Editing a minibinder against a DUF2255 family protein

The target is a DUF2255 family protein from Actinoplanes.

Target sequence: MASLLAYLRDTDTVLIEAGHHRTPIWAVEADGAGYIRSSHGTASAWYRRVSAEGRLSFVTPDGPVPVTVSLVEDDATRDAVDRAYEAKYGDQPRFLPLLVGPPARATTMRVVPVSPAGLVPPADGSR

Starting minibinder: MKTKEEKKEEIKDYYEGDLKDLIADLIMFIEAAKENPKAAKNAKYQLEVLKELKEDFKKELEKLN

Modelled complex:
């Protein structure tokens, strides 16, 4: 969804839902893809839930956006995501280190919308 | 197979991690708010989510009585 990427770029703190718990987190767009990190590293309760389930939903003003998540392990992508966090959160210098430090960097996950066009039921065909 | 006490511990385990993380973020943003208006807004948001989660936790524990 092109609107999800704009939302991730433009919104300081995004809300996710995983396992019926809502958590404020921080997300970025880099090179046309969405990314998230845990500011509490791998010990974070939401990170452990999301890693086990492989999915979450963003709670947006336009409704929930379900996504799949996958761990990013390559340094080149992690470096690009570092730069996106620095660009987005650089005006919060007490907070930025929690997003680009080694514990958070290790939790980098790519988020991809679940069937952005294919989840719409065939409303005109429901009759 | 699960006793009331085992169910209670599962509920505690499920909520306490999220509560701990929210409290830590809240404290950090409250401190940063002394010098950054965005941190104040973030602290308010953390507090709102924390309050909702605490109420859900309380409700889940009460269902066992």
């Amino acid at each position: 969804m092109a609107s999800l990427l704009a939302y991730l770029r433009d919104t300081d703190t995004v809300l996710i839902e995983a396992g019926h718990h809502r958590t404020p987190i921080w997300a970025v767009e880099a090179d046309g893809a969405g990314y998230i990190r845990s500011s509490h590293g791998t010990a974070s309760a939401w990170y452990r839930r999301v890693s086990a389930e492989g999915r979450l939903s963003f709670v947006t003003p336009d409704g929930p956006v379900p996504v799949t998540v996958s761990l990013v392990e390559d340094d080149a992508t992690r470096d690009a995501v570092d730069r996106a966090y620095e660009a987005k959160y650089g005006d919060q210098p007490r907070f930025l280190p929690l997003l680009v430090g080694p514990p958070a960097r290790a939790t980098t996950m790519r988020v991809v919308p679940v069937s952005p066009a294919g989840l719409v039921p065939p409303a005109d065909g429901s009759r | 197979m699960k006793t009331k006490e085992e169910k209670k511990e599962e509920i505690k385990d499920y909520y306490e991690g999220d509560l701990k993380d929210l409290i830590a973020d809240l404290i950090m943003f409250i401190e940063a708010a002394k010098e950054n208006p965005k941190a104040a807004k973030n602290a308010k948001y953390q507090l709102e989510v924390l309050k909702e989660l605490k109420e859900d936790f309380k409700k889940e524990l009460e269902k066992l009585n």

All structures and binding effects described here come from computation rather than measurement.

The starting design is the first template, the best design so far, against which an edit is judged. What does Tyr15Leu, in the binder's first helix, do? Predicted binding is much weaker, and the edit is dropped. Tyr15 rests against target His21, whereas the leucine variant cannot be placed on the target with confidence. An aromatic ring may suit the flat histidine better than a branched aliphatic side chain does.

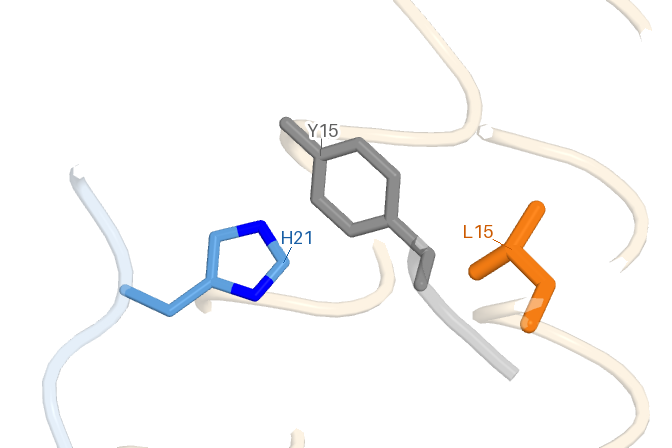
Tyr15Leu near target His21, with the variant laid onto the template's pose, the old side chain gray, the new one orange and the target blue. Only one of the repeated predictions is pictured each time, with dashes for its possible hydrogen bonds; the text follows the consensus of the predictions, so the two can differ.

How does the binder fare with Tyr14Trp in the first helix and Lys38Tyr in the second? The pair weakens predicted binding and is not kept. Trp14 still touches target His21 but lacks the tyrosine's hydrogen bond to the backbone of target Gly19 and its contact with target Arg49. Tyr38 hydrogen-bonds to target Asp12 and Trp26, but gives up the lysine's salt bridge with target Asp91. Either edit could be responsible.

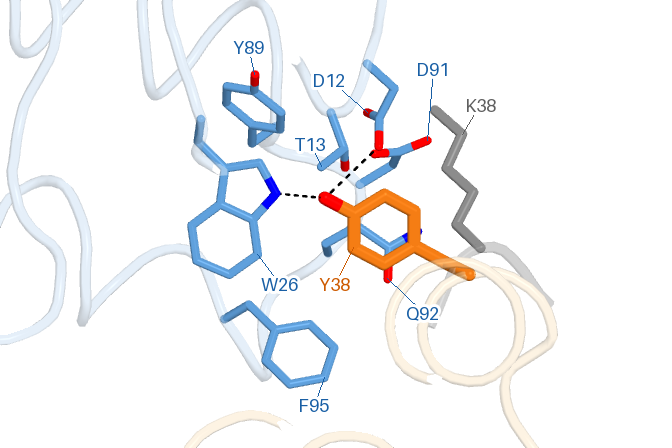
Lys38Tyr with target Asp12, Trp26, Asp91, Gln92 and Phe95.

What follows from Ala24Ser in the first helix? Predicted binding is essentially unchanged, so the template keeps alanine. Both residues only graze target His40, and the added hydroxyl seems to have little to work with.

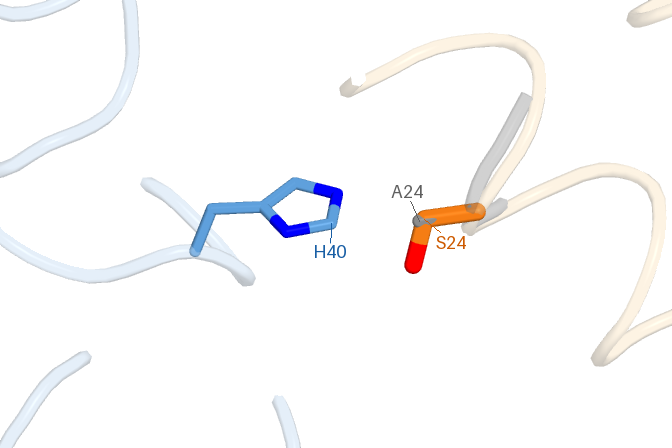
Ala24Ser beside target His40.

What is the effect of Leu22Gln, in the same helix? Predicted binding becomes much weaker, and leucine stays. Leu22 lies against target Pro24, a natural nonpolar pairing. Glutamine keeps that contact and hydrogen-bonds to target Thr23, but the binder shifts and its Asp18 loses hold of target His21. Satisfying the polar amide may pull the helix out of position.

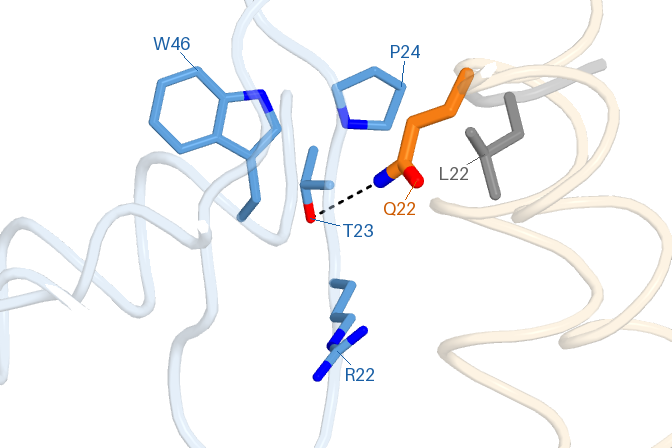
Leu22Gln with target Arg22, Thr23, Pro24 and Trp46.

What happens with Tyr15Thr? This edit gives much weaker predicted binding and is discarded. As with leucine, no reliable bound arrangement emerges. A small polar residue and a nonpolar one both fall short, which suggests that the tyrosine's size or ring matters beside target His21.

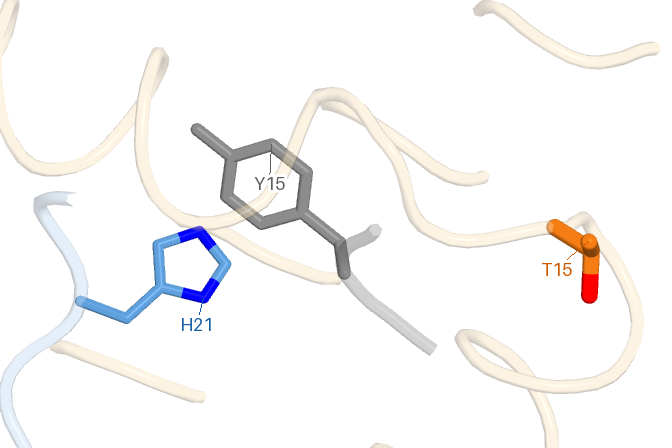
Tyr15Thr near target His21, with the variant overlaid on the template's pose.

Does Leu53Ile, in the second helix, make a difference? Predicted binding is weaker, so the template is unaltered. Leu53 leans on target His21, while isoleucine loses that contact and merely brushes target Arg22. The two are isomers, but isoleucine branches closer to the backbone, which probably puts its bulk in the wrong place.

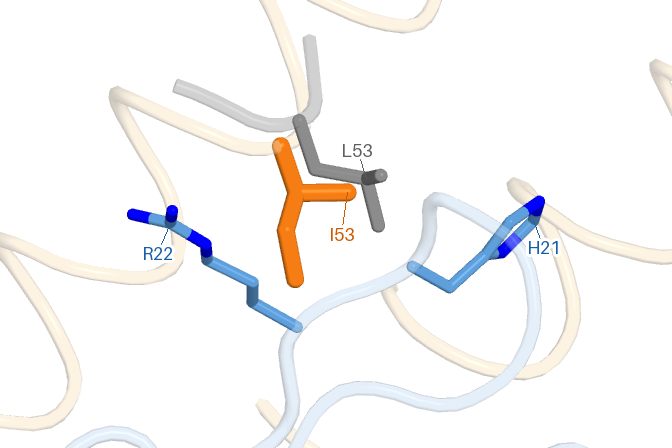
Leu53Ile with target His21 and Arg22.

How does Asp18Glu in the first helix turn out? It makes predicted binding weaker and is left behind. Asp18 hydrogen-bonds to target His21 and forms a salt bridge with target Arg49. Glutamate, one carbon longer, bonds instead to target Thr23 and the backbone of target Trp46. Since the charge is the same, reach appears to be what counts.

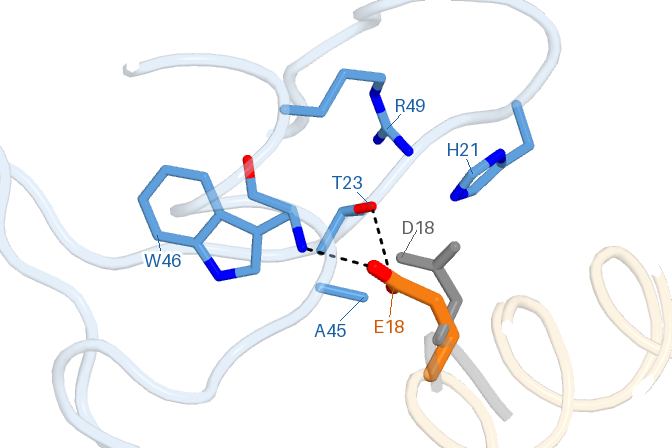
Asp18Glu with target His21, Thr23, Ala45, Trp46 and Arg49.

What does Ala32Gln, further along that helix, bring? Predicted binding is stronger, and this variant becomes the template. Both residues sit against target Arg94, and the longer glutamine may cover more of the arginine's side chain. That is only an inference: no new partner appears, and binder Asn42 even loses its hydrogen bond to target Gln92.

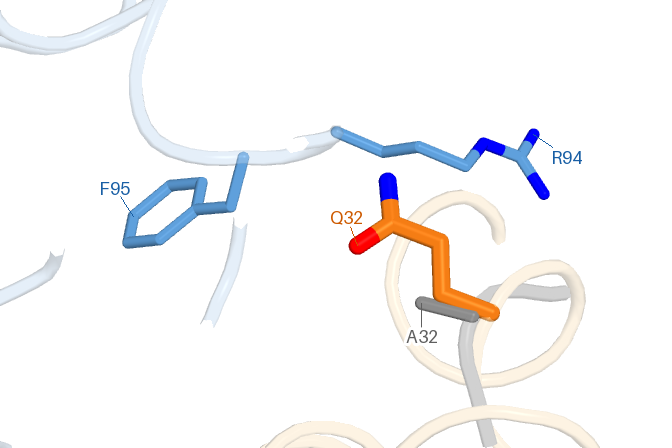
Ala32Gln with target Arg94 and Phe95.

On this template, what comes of Ala24Arg? Predicted binding stays about level, and the edit is not adopted. Arginine reaches target His40, which alanine hardly meets, and hydrogen-bonds to it. The cost of fixing a long, flexible side chain may offset that bond. With serine also neutral, this position looks tolerant.

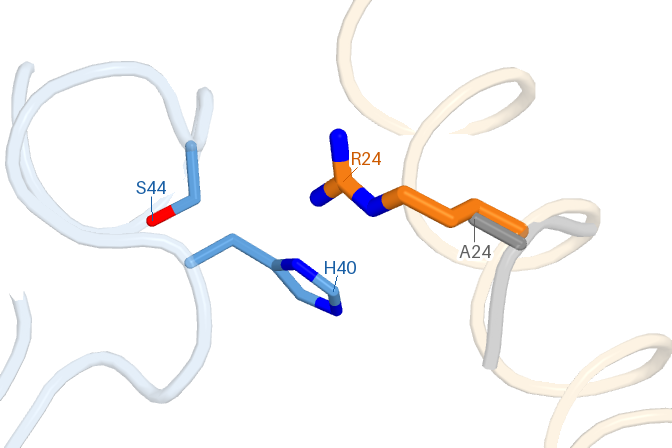
Ala24Arg with target His40 and Ser44.

How does the design respond to Phe29Tyr in the first helix? Predicted binding is far weaker, so phenylalanine remains. Phe29 nestles against target Trp26 and Phe95. Tyrosine keeps both contacts and adds a hydrogen bond to that tryptophan, while binder Gln46 loses touch with target Pro24. A hydroxyl may crowd this aromatic patch, or cost more to strip of water than its bond repays.

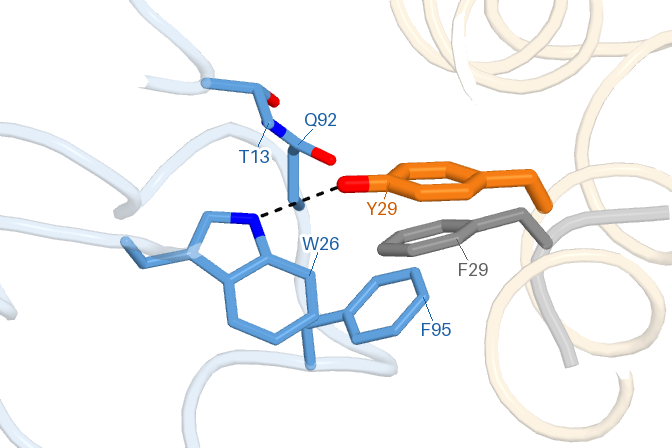
Phe29Tyr with target Thr13, Trp26, Gln92 and Phe95.

What if Asp25Glu and Glu31Leu are made together in the first helix? Predicted binding turns out much weaker, and neither is kept. Glu25 preserves the aspartate's hydrogen bond to target His40 and also reaches target Ser39 and Trp26. Binder position 31 only skims target Arg94 either way, though leucine removes a negative charge near it. The contacts do not explain the loss, and the step cannot separate the edits.

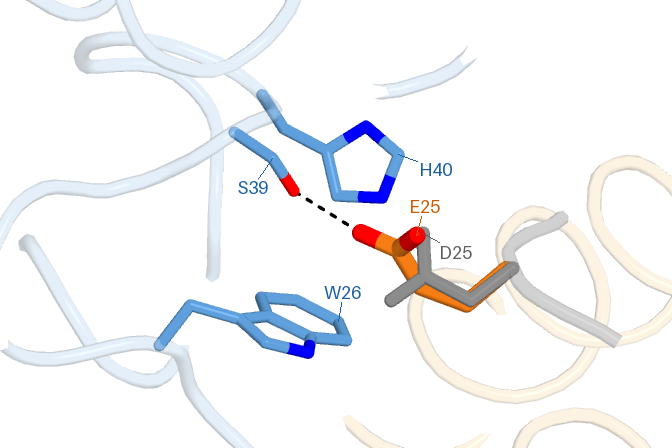
Asp25Glu with target Trp26, Ser39 and His40.

What is the result of pairing Asp21Asn with Leu22Gln? The combination has much weaker predicted binding and is set aside. Asn21 stays against target His40 but lacks the aspartate's hydrogen bond to the backbone of target Ala45. Gln22 bonds to the backbone of target Pro24, the binder shifts again, and its Tyr15 and Asp18 lose interactions with target His21. Leu22Gln was already very costly alone, so little can be concluded about asparagine.

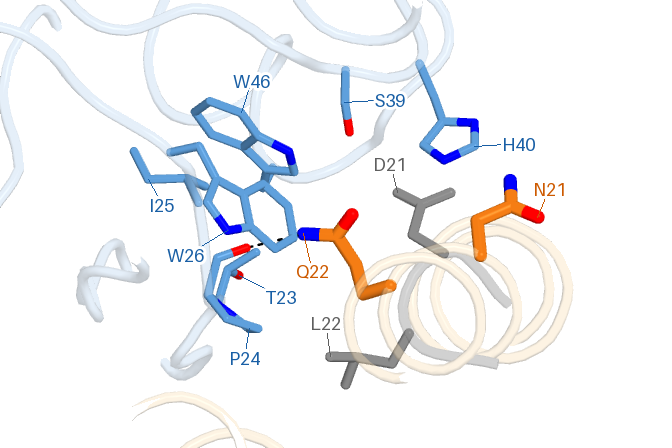
Asp21Asn and Leu22Gln with target Thr23, Pro24, Trp26, Ser39 and His40.

What does Asp21Ala do by itself? Predicted binding is much weaker, and the template retains aspartate. Alanine still touches target His40 but cannot bond to the backbone of target Ala45, and binder Tyr14 loses its bond to target Gly19. A carboxylate is a good acceptor for a backbone NH, so Asp21 plausibly anchors this end of the helix.

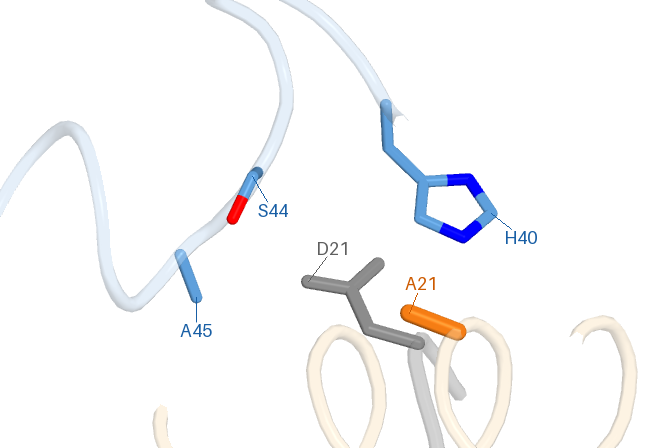
Asp21Ala with target His40, Ser44 and Ala45.

How does Gln32Trp compare with the template? There is no appreciable change in predicted binding, so glutamine stays. Tryptophan keeps the contact with target Arg94 and extends to target Phe95. This position seems to benefit from something larger than alanine, with no further return from a big ring.

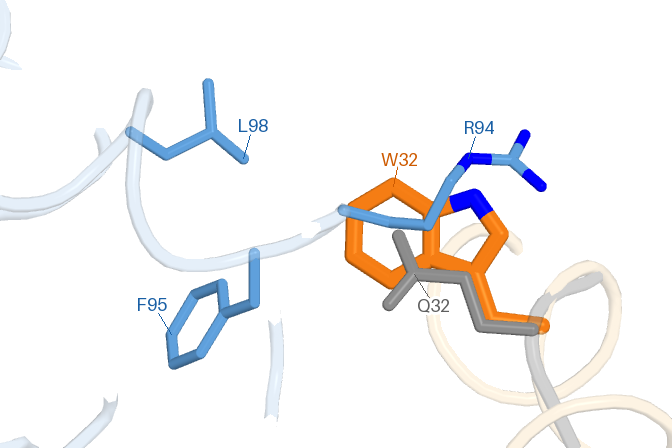
Gln32Trp with target Arg94, Phe95 and Leu98.

What happens with Tyr45Leu in the second helix? Predicted binding grows stronger, and Leu45 joins Gln32 in the template. Tyrosine and leucine touch the same target residues, Thr13, Leu15 and Pro24, so the contacts alone do not account for the gain. Leucine may fit this largely nonpolar surface more comfortably, and it also favors a helical backbone.

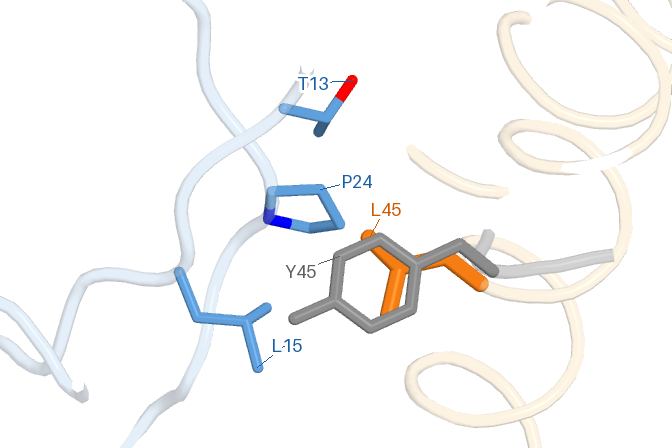
Tyr45Leu with target Thr13, Leu15 and Pro24.

How do Asp25Asn in the first helix and Val49Phe in the second fare together? They leave predicted binding far weaker and are not carried forward. Asn25 still hydrogen-bonds to target His40 but loses the charge and the close packing. Phe49 spreads beyond valine's partner, target Pro24, to target Leu15 and Arg22, while binder Leu45 and Gln46 lose contacts in that area. Crowding by the ring and loss of the charge are both possible causes.

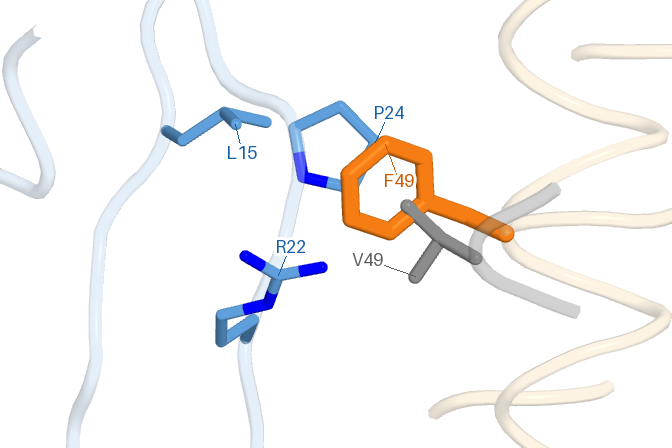
Val49Phe with target Leu15, Arg22 and Pro24.

What is the effect of Glu52Tyr, also in the second helix? Predicted binding is about the same, and the template stands. Glu52 has only a glancing contact with target Arg22, and tyrosine finds no lasting partner, so the position probably contributes little to the interface.

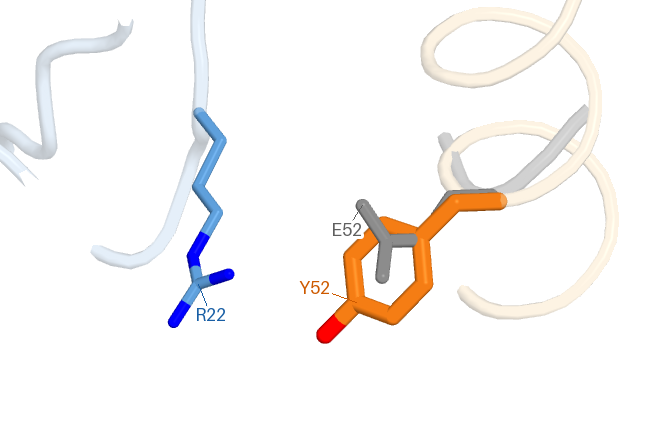
Glu52Tyr near target Arg22.

What comes of combining Leu19Phe and Ala24Ser in the first helix? Predicted binding is stronger, and both edits enter the template. Neither leucine nor phenylalanine at binder position 19 touches the target consistently, and Ser24 only grazes target His40, so direct contacts offer no explanation. Serine was neutral on an earlier template, which hints that Phe19 helps, perhaps through packing within the binder, but Leu19Phe is never tested alone.

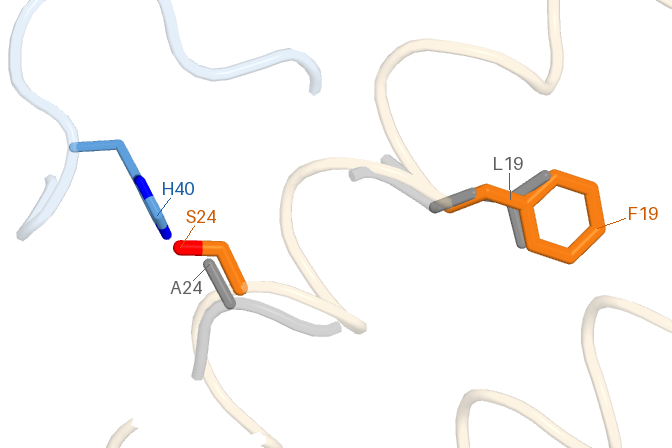
Leu19Phe and Ala24Ser, with target His40.

The best design overall carries Leu19Phe, Ala24Ser, Ala32Gln and Tyr45Leu. Its predicted binding is much stronger than the starting design's, and its interface is modelled with confidence.

Final sequence: MKTKEEKKEEIKDYYEGDFKDLISDLIMFIEQAKENPKAAKNAKLQLEVLKELKEDFKKELEKLN

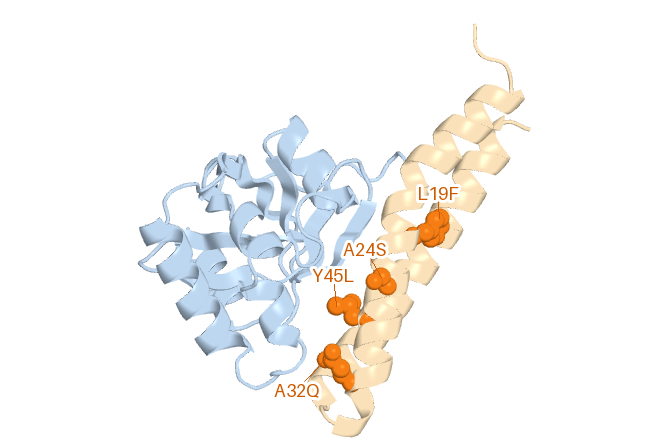
The final complex, with the target pale blue, the binder pale orange and the side chains that differ from the start as orange spheres.

What, then, does this target want from a binder? Around target His21, the predictions favor tyrosine at binder position 15, leucine at 53 and a short aspartate at 18 that also pairs with target Arg49. They favor Asp21 for bonding to the backbone of target Ala45. Against target Pro24 they prefer leucines at binder positions 22 and 45, and against target Trp26 and Phe95 a phenylalanine at 29. Beside target Arg94, binder position 32 does better with glutamine than with alanine, and tryptophan adds nothing further.

Binder Tyr14, Asp25, Lys38 and Val49 also carry the interface and are reasonable to keep, though they are changed only in paired edits. Binder positions 24 and 52 tolerate the substitutions tried, and Phe19 is favored in company with Ser24.

The predictions argue against replacing the ring at binder position 15 with a smaller side chain, adding polar groups at 22 or 29, lengthening Asp18, trimming Asp21 or moving the branch point of Leu53. Extra hydrogen bonds and extra contacts do not reliably help here, and the favored edits leave the existing interface largely intact.